Engineer: The target is a bacterial DUF3788 domain-containing protein: MNWNELFSVNQQPTYEEIKEFIGQGEPFWSELLSYIDFRYQVQPKMSYSKCSAQPGWNVKYQKSGKSLCTLYPMEGYFIALIVVGAKEEEEVEMALGTFTPYVQNLYRKTSCSCGGRWLMIEARDKSVLDDIKNLIAIRVKPKK

The starting design is a 66-residue minibinder: ESEKLTVKQYDDGQVEVYDEDGTLLASEKLDKNEDLDGHPEAFKDPVNNRTIFVMKDEGKFLVPVQ

Folding the sequences together gives this model.
Amino acid sequence: MNWNELFSVNQQPTYEEIKEFIGQGEPFWSELLSYIDFRYQVQPKMSYSKCSAQPGWNVKYQKSGKSLCTLYPMEGYFIALIVVGAKEEEEVEMALGTFTPYVQNLYRKTSCSCGGRWLMIEARDKSVLDDIKNLIAIRVKPKK
Amino acid sequence: ESEKLTVKQYDDGQVEVYDEDGTLLASEKLDKNEDLDGHPEAFKDPVNNRTIFVMKDEGKFLVPVQ
């Protein structure tokens, strides 16, 4: 059963239910949520979408009017949507060689149409999770 | 190819997408539980027979190139 079928607009999941659905990806999910909570001290917001490439409930993190990431539960992993705005392009491109080959290829294949782009990153291992954290940190510098 | 689209959002939840010439490409009404902030929504463009994904970030609309 697809995520949006299991949890309809009237059946918002708990975070424990999200972890159960994600399954083996749960350690990376929990590590990311803890990182954002510790470094940014912001609370997530859950939203629902009917008409999206990734329908169903999603978890949004924002700081100072900027998206840090939007998280989509998947069976066995999660997707992190990360914005790379025009202000972040130079820093991301200067650091691009330090990211995993997966993230490097994803960045090169995405287009910039209105002064920014978004990356739909499949979080399946620790090295990709570290890339996600680094991209968020480029977007908004964490608290000291 | 880079394409510059304009998005208008109304208080009743209507969202309209226009091309550079001012042609209306897509128009959809979002439910109150939906928003474009940090999350792309799919808009059908019958003029060009495609789907346009629109997201909002920092008060500006992002529309990726197809």

Where does it sit?

Analyst: A binder loop lies along target strands bearing S49, K60 and Y72, while binder strands cover the target's L81, V83 and W118, near R139. All structures and binding outcomes here are computed, not measured. Each candidate mutates the reference, the best binder so far.

Engineer: True or false: N33Q, D35R and E41K together strengthen binding.

Analyst: False; predicted binding gets much weaker, with no reliable placement on the target. The binder's loop residue D35 pairs with target K45 and K60, so arginine probably turns attraction into repulsion. The loss could also involve E41, which hydrogen-bonds to target S49.

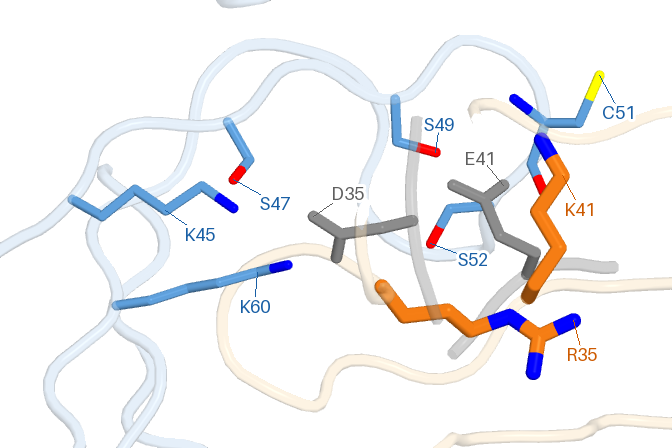
E41K and D35R overlaid on the reference pose near target K45, S49 and K60, with old side chains gray, new ones orange and target residues blue. Dashes in these pictures mark polar contacts in a single prediction; the text follows the consensus of the predictions, so the two can differ.

Engineer: Do E3R, G38H and E41F improve complementarity?

Analyst: No, predicted binding is about the same. Binder H38 keeps glycine's backbone hydrogen bond to target T70 and adds contacts with Q62 and S67. F41 trades the bond to target S49 for packing on C51, and R3 only grazes the target. Binder D35 loses target K45, so gains and losses may cancel.

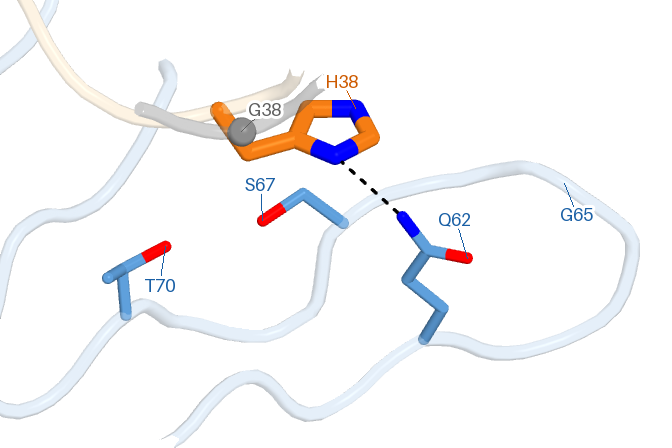
G38H beside target Q62, S67 and T70.

Engineer: What happens to binding with D57A?

Analyst: Predicted binding drops sharply, leaving no dependable complex. From its binder strand, D57 packs against target V83 and forms a salt bridge with R139. Alanine has no charge and little reach, so this lone mutation suggests that the aspartate is an anchor.

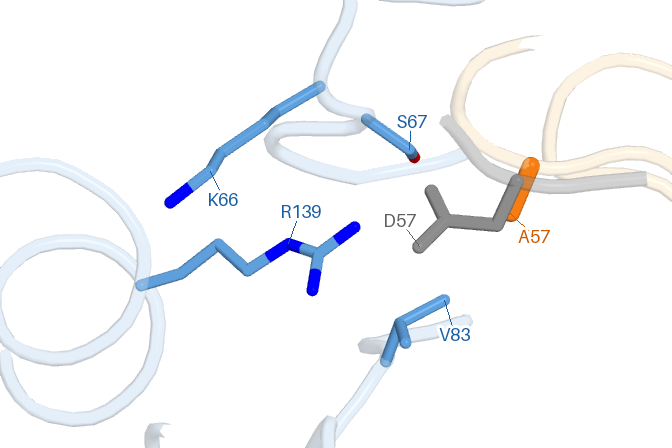
D57A overlaid on the reference pose near target V83 and R139.

Engineer: True or false: E58D strengthens binding.

Analyst: False; modelled binding is essentially unchanged. The shorter acid in this binder loop loses target R139 but stays against K66, and its backbone bonds to G65. That looks like an even exchange.

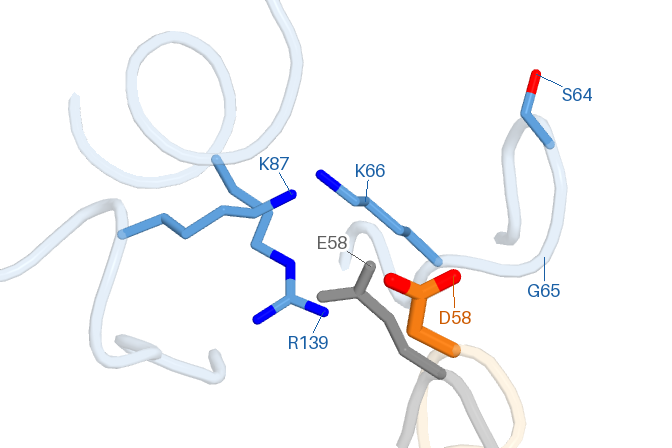
E58D among target G65, K66 and R139.

Engineer: Do E3T, N33V and M55R improve complementarity?

Analyst: No, predicted binding worsens greatly, and the binder finds no convincing position. Its E3 and N33 have little or no target contact, whereas M55 rests on target L81, V83 and W118. Burying a charge in that hydrophobic patch is the likeliest cause, though it isn't tested alone.

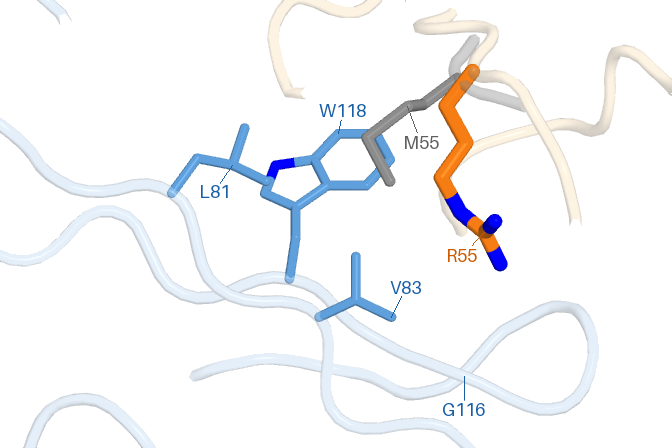
M55R overlaid on the reference pose near target L81, V83 and W118.

Engineer: What happens with E41Q, E58D and P64N?

Analyst: Predicted binding increases, making this the reference. Binder Q41 keeps the hydrogen bond to target S49 and also packs there. D58 pairs with target K87 instead of R139. N64 stays against target W118, and its amide bonds to S113, which proline's ring cannot do. Binder N33 also engages target V9 and W57. E58D alone makes little difference, so the other mutations or the combination probably matter.

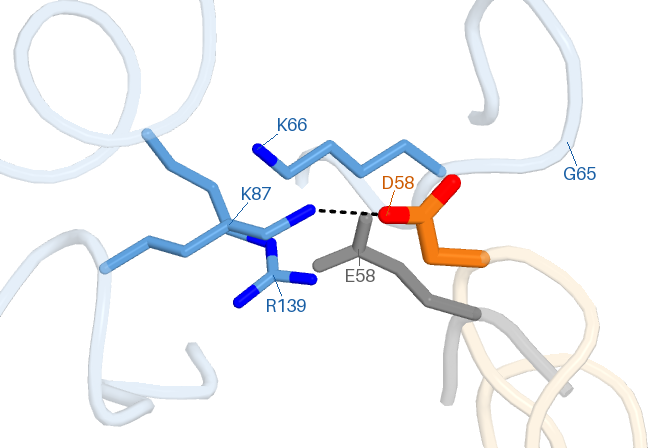
E58D with target G65, K66, K87 and R139.

Engineer: True or false: M55L strengthens binding.

Analyst: True, predicted binding improves, and L55 is carried forward. Both side chains touch target V83 and W118, so those contacts don't explain it. Leucine is less flexible and may fit more snugly. An unfavorable approach between the binder's own K60 and target K87 also disappears.

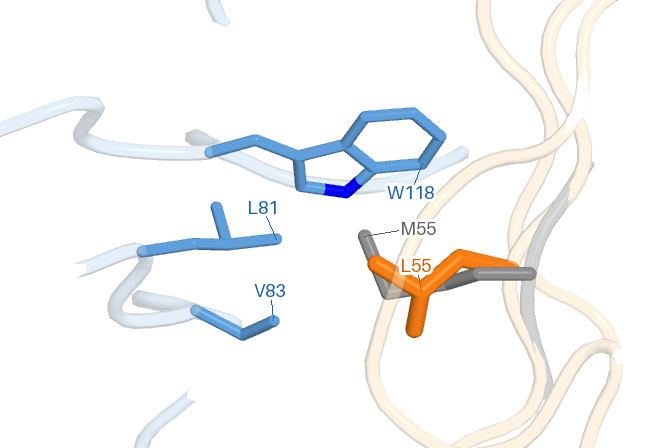
M55L against target L81, V83 and W118.

Engineer: Do E28M, L55F and D58Q improve complementarity?

Analyst: No, predicted binding is far worse, with no trustworthy arrangement. Binder E28 and D58 give up the charges that pair with target K50 and K87, while phenylalanine may crowd target V83 and W118. These effects can't be separated.

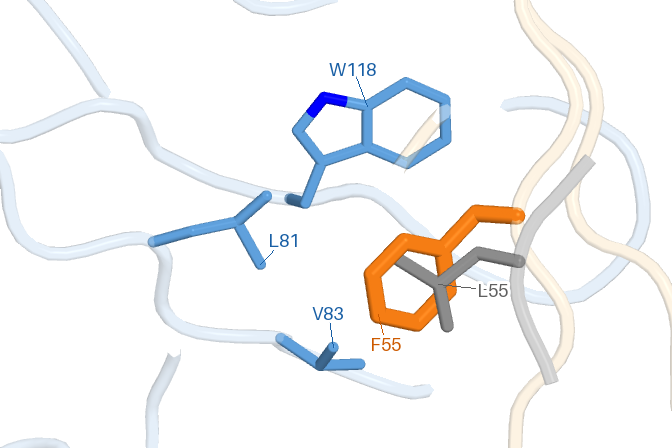
L55F beside target L81, V83 and W118.

Engineer: And what happens with E28M, D31S and V54R?

Analyst: Expected binding falls steeply, and the docking is uncertain. Methionine again removes the acid facing target K50. Binder D31 packs on target V9, and V54 only brushes W118. Losing acids while adding arginine plausibly suits this lysine-rich site poorly.

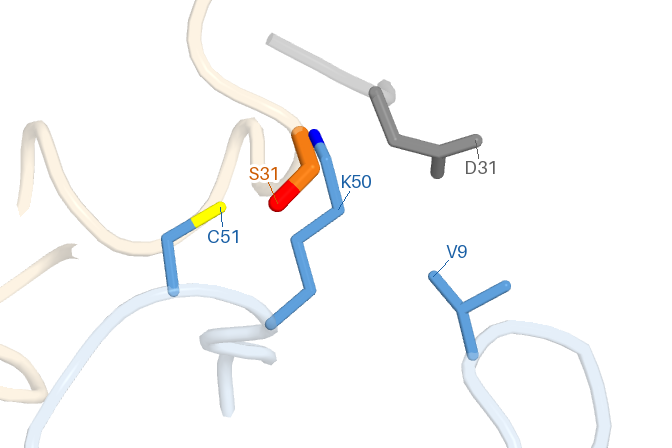
D31S overlaid on the reference pose near target V9, K50 and C51.

Engineer: True or false: E1S, D35S and L55M strengthen binding.

Analyst: False; predicted binding gets much weaker. Binder position 1 stays clear of the target, but S35 cannot keep the salt bridge to target K60, and binder E34 loses its bridge to K50. M55 still touches target V83 and W118, yet reverses an earlier gain, so serine may not be solely responsible.

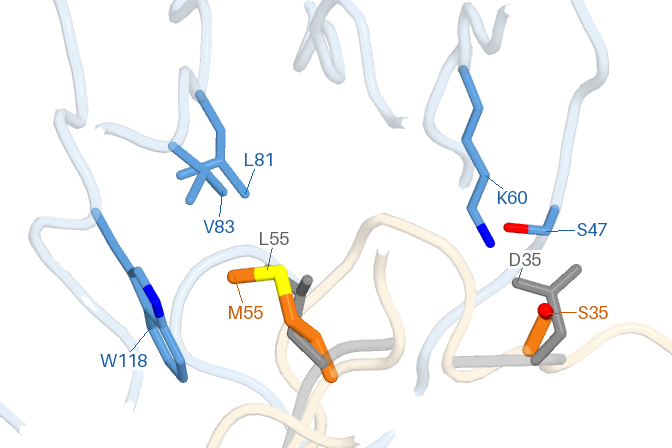
L55M and D35S with target K60, V83 and W118.

Engineer: Does L55I improve complementarity?

Analyst: No, modelled binding worsens greatly, and no credible complex emerges. Isoleucine matches leucine in size and greasiness but branches nearer the backbone. The patch at target V83 and W118 therefore seems to select for shape.

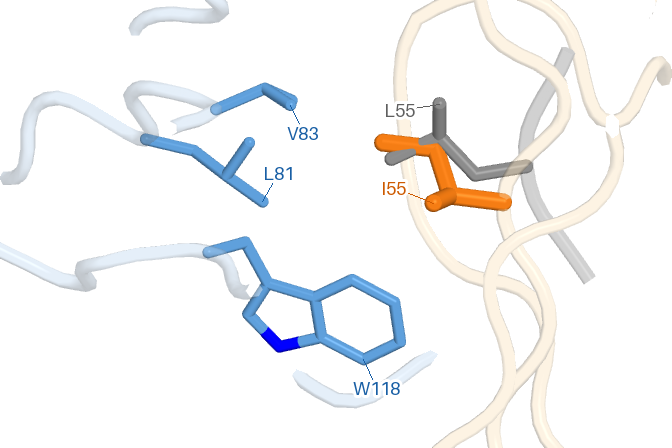
L55I beside target L81, V83 and W118.

Engineer: What happens with N64Q?

Analyst: Predicted binding stays about level. The longer amide on this binder strand exchanges the hydrogen bond to target S113 for bonds to W118, still packing there. Either amide apparently finds a partner. The reference keeps N64.

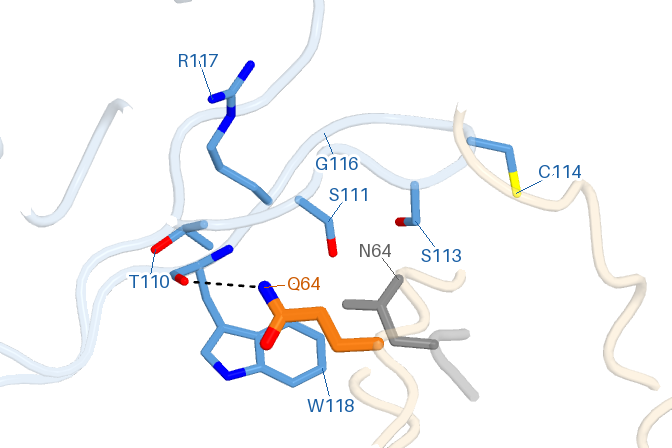
N64Q near target S113 and W118.

Engineer: True or false: S2A, D35H and N64L strengthen binding.

Analyst: False; predicted binding is far weaker. Binder A2 loses serine's contact with target C114, and H35 loses the salt bridge to target K60. L64 retains packing on target W118 but cannot bond to S113. The lost polar pairings may add up.

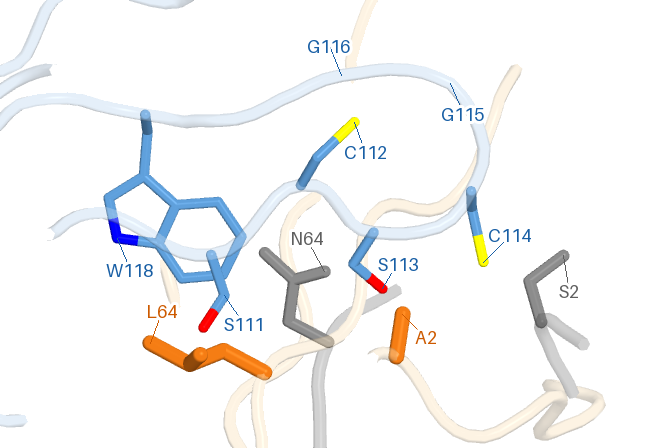
N64L and S2A near target S113, C114 and W118.

Engineer: Do D35N, P40D and A42V improve complementarity?

Analyst: No, predicted binding is much worse, with no well-defined placement. Binder N35 lacks the charge facing target K60, D40 puts an acid where proline packs on target W118, and V42 adds bulk near target C51. Any could contribute.

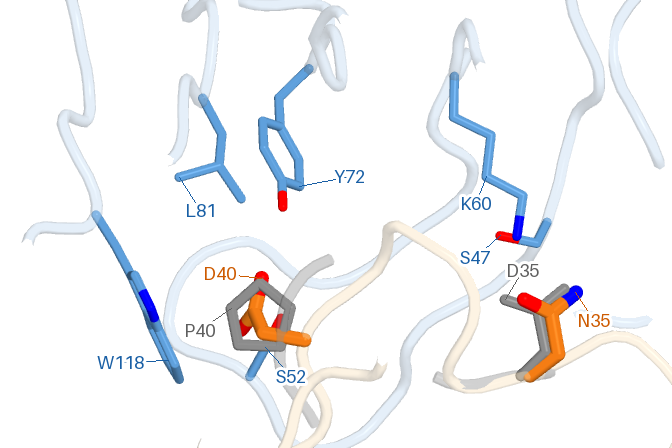
P40D and D35N overlaid on the reference pose near target K60, L81 and W118.

Engineer: What happens with N33G, P40L and D58E?

Analyst: Predicted binding decreases greatly, and the binder shifts. Its L40 reaches target A53 and M120 as well as W118, and E58 pairs with both target K87 and R139. However, G33 loses asparagine's contacts with target V9, Y48 and W57. Swapping in glycine and removing proline may loosen the loop, outweighing the new contacts.

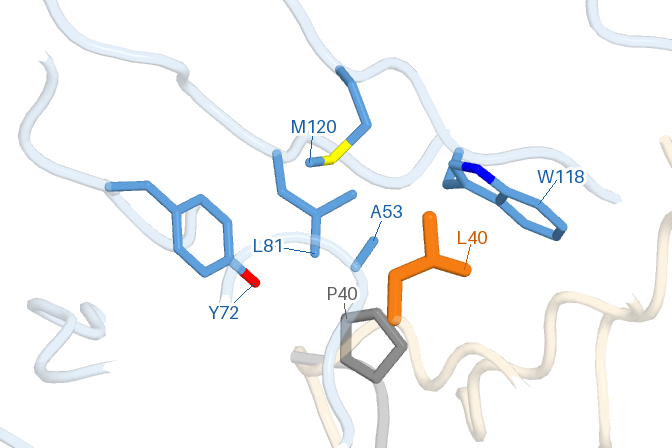
P40L among target A53, W118 and M120.

Engineer: True or false: D37S, H39A and F53Y strengthen binding.

Analyst: True, predicted binding improves, and these mutations are kept. Binder S37 retains a backbone bond to target K60 and adds Q62. A39 gives up histidine's bonds to target S47 and N58, while Y53 packs on W118 as phenylalanine does. Binder D35 now holds target K60 through a backbone bond instead of a salt bridge. Smaller side chains may let the loop settle, but the contacts don't clearly explain the gain.

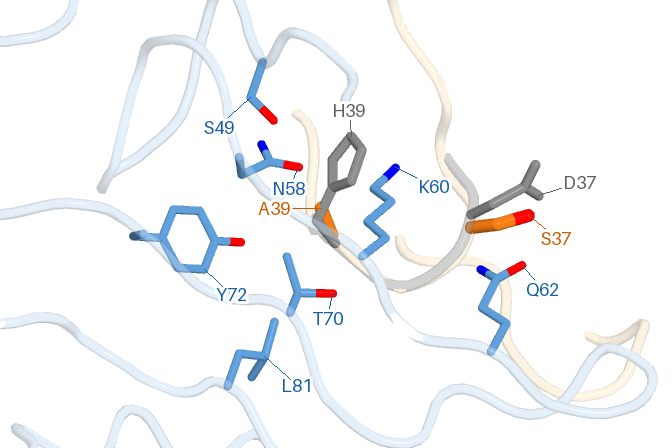
H39A and D37S near target N58, K60 and Q62.

Engineer: Which design is best overall?

Analyst: That last candidate, carrying D37S, H39A, E41Q, F53Y, M55L, E58D and P64N. Its interface is confidently modelled, and its predicted binding is far better than the start's: ESEKLTVKQYDDGQVEVYDEDGTLLASEKLDKNEDLSGAPQAFKDPVNNRTIYVLKDDGKFLVNVQ

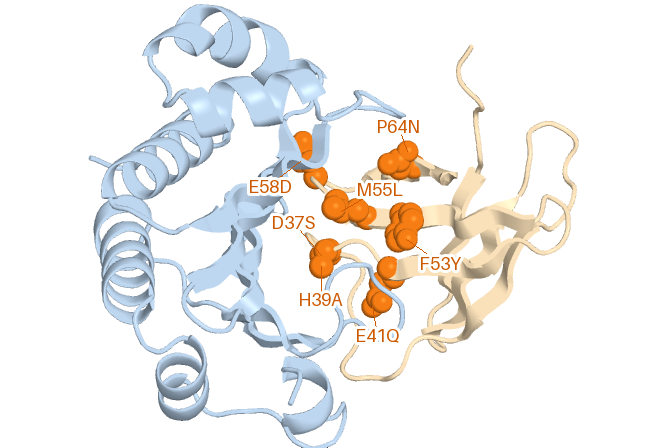
The final complex, with the target pale blue, the binder pale orange and side chains that differ from the start as orange spheres.

Engineer: So what does this target want from a binder?

Analyst: The predictions favor covering target W118 with binder P40, an aromatic ring at 53, L55 and L62, plus an amide at 64. Leucine is preferred at 55, where it also meets target V83. They favor binder D57 facing target R139, with another acid at 58 near K87. Binder N33, E34, D35, S37, G38, Q41 and A42 secure the other side, largely through hydrogen bonds involving backbone atoms, and a small residue suffices at 39.

They argue most directly against isoleucine at 55 and alanine at 57. With less certainty, because the mutations come in groups, they also disfavor arginine or phenylalanine at 55, replacing D35 or P40, and removing the acid at 28.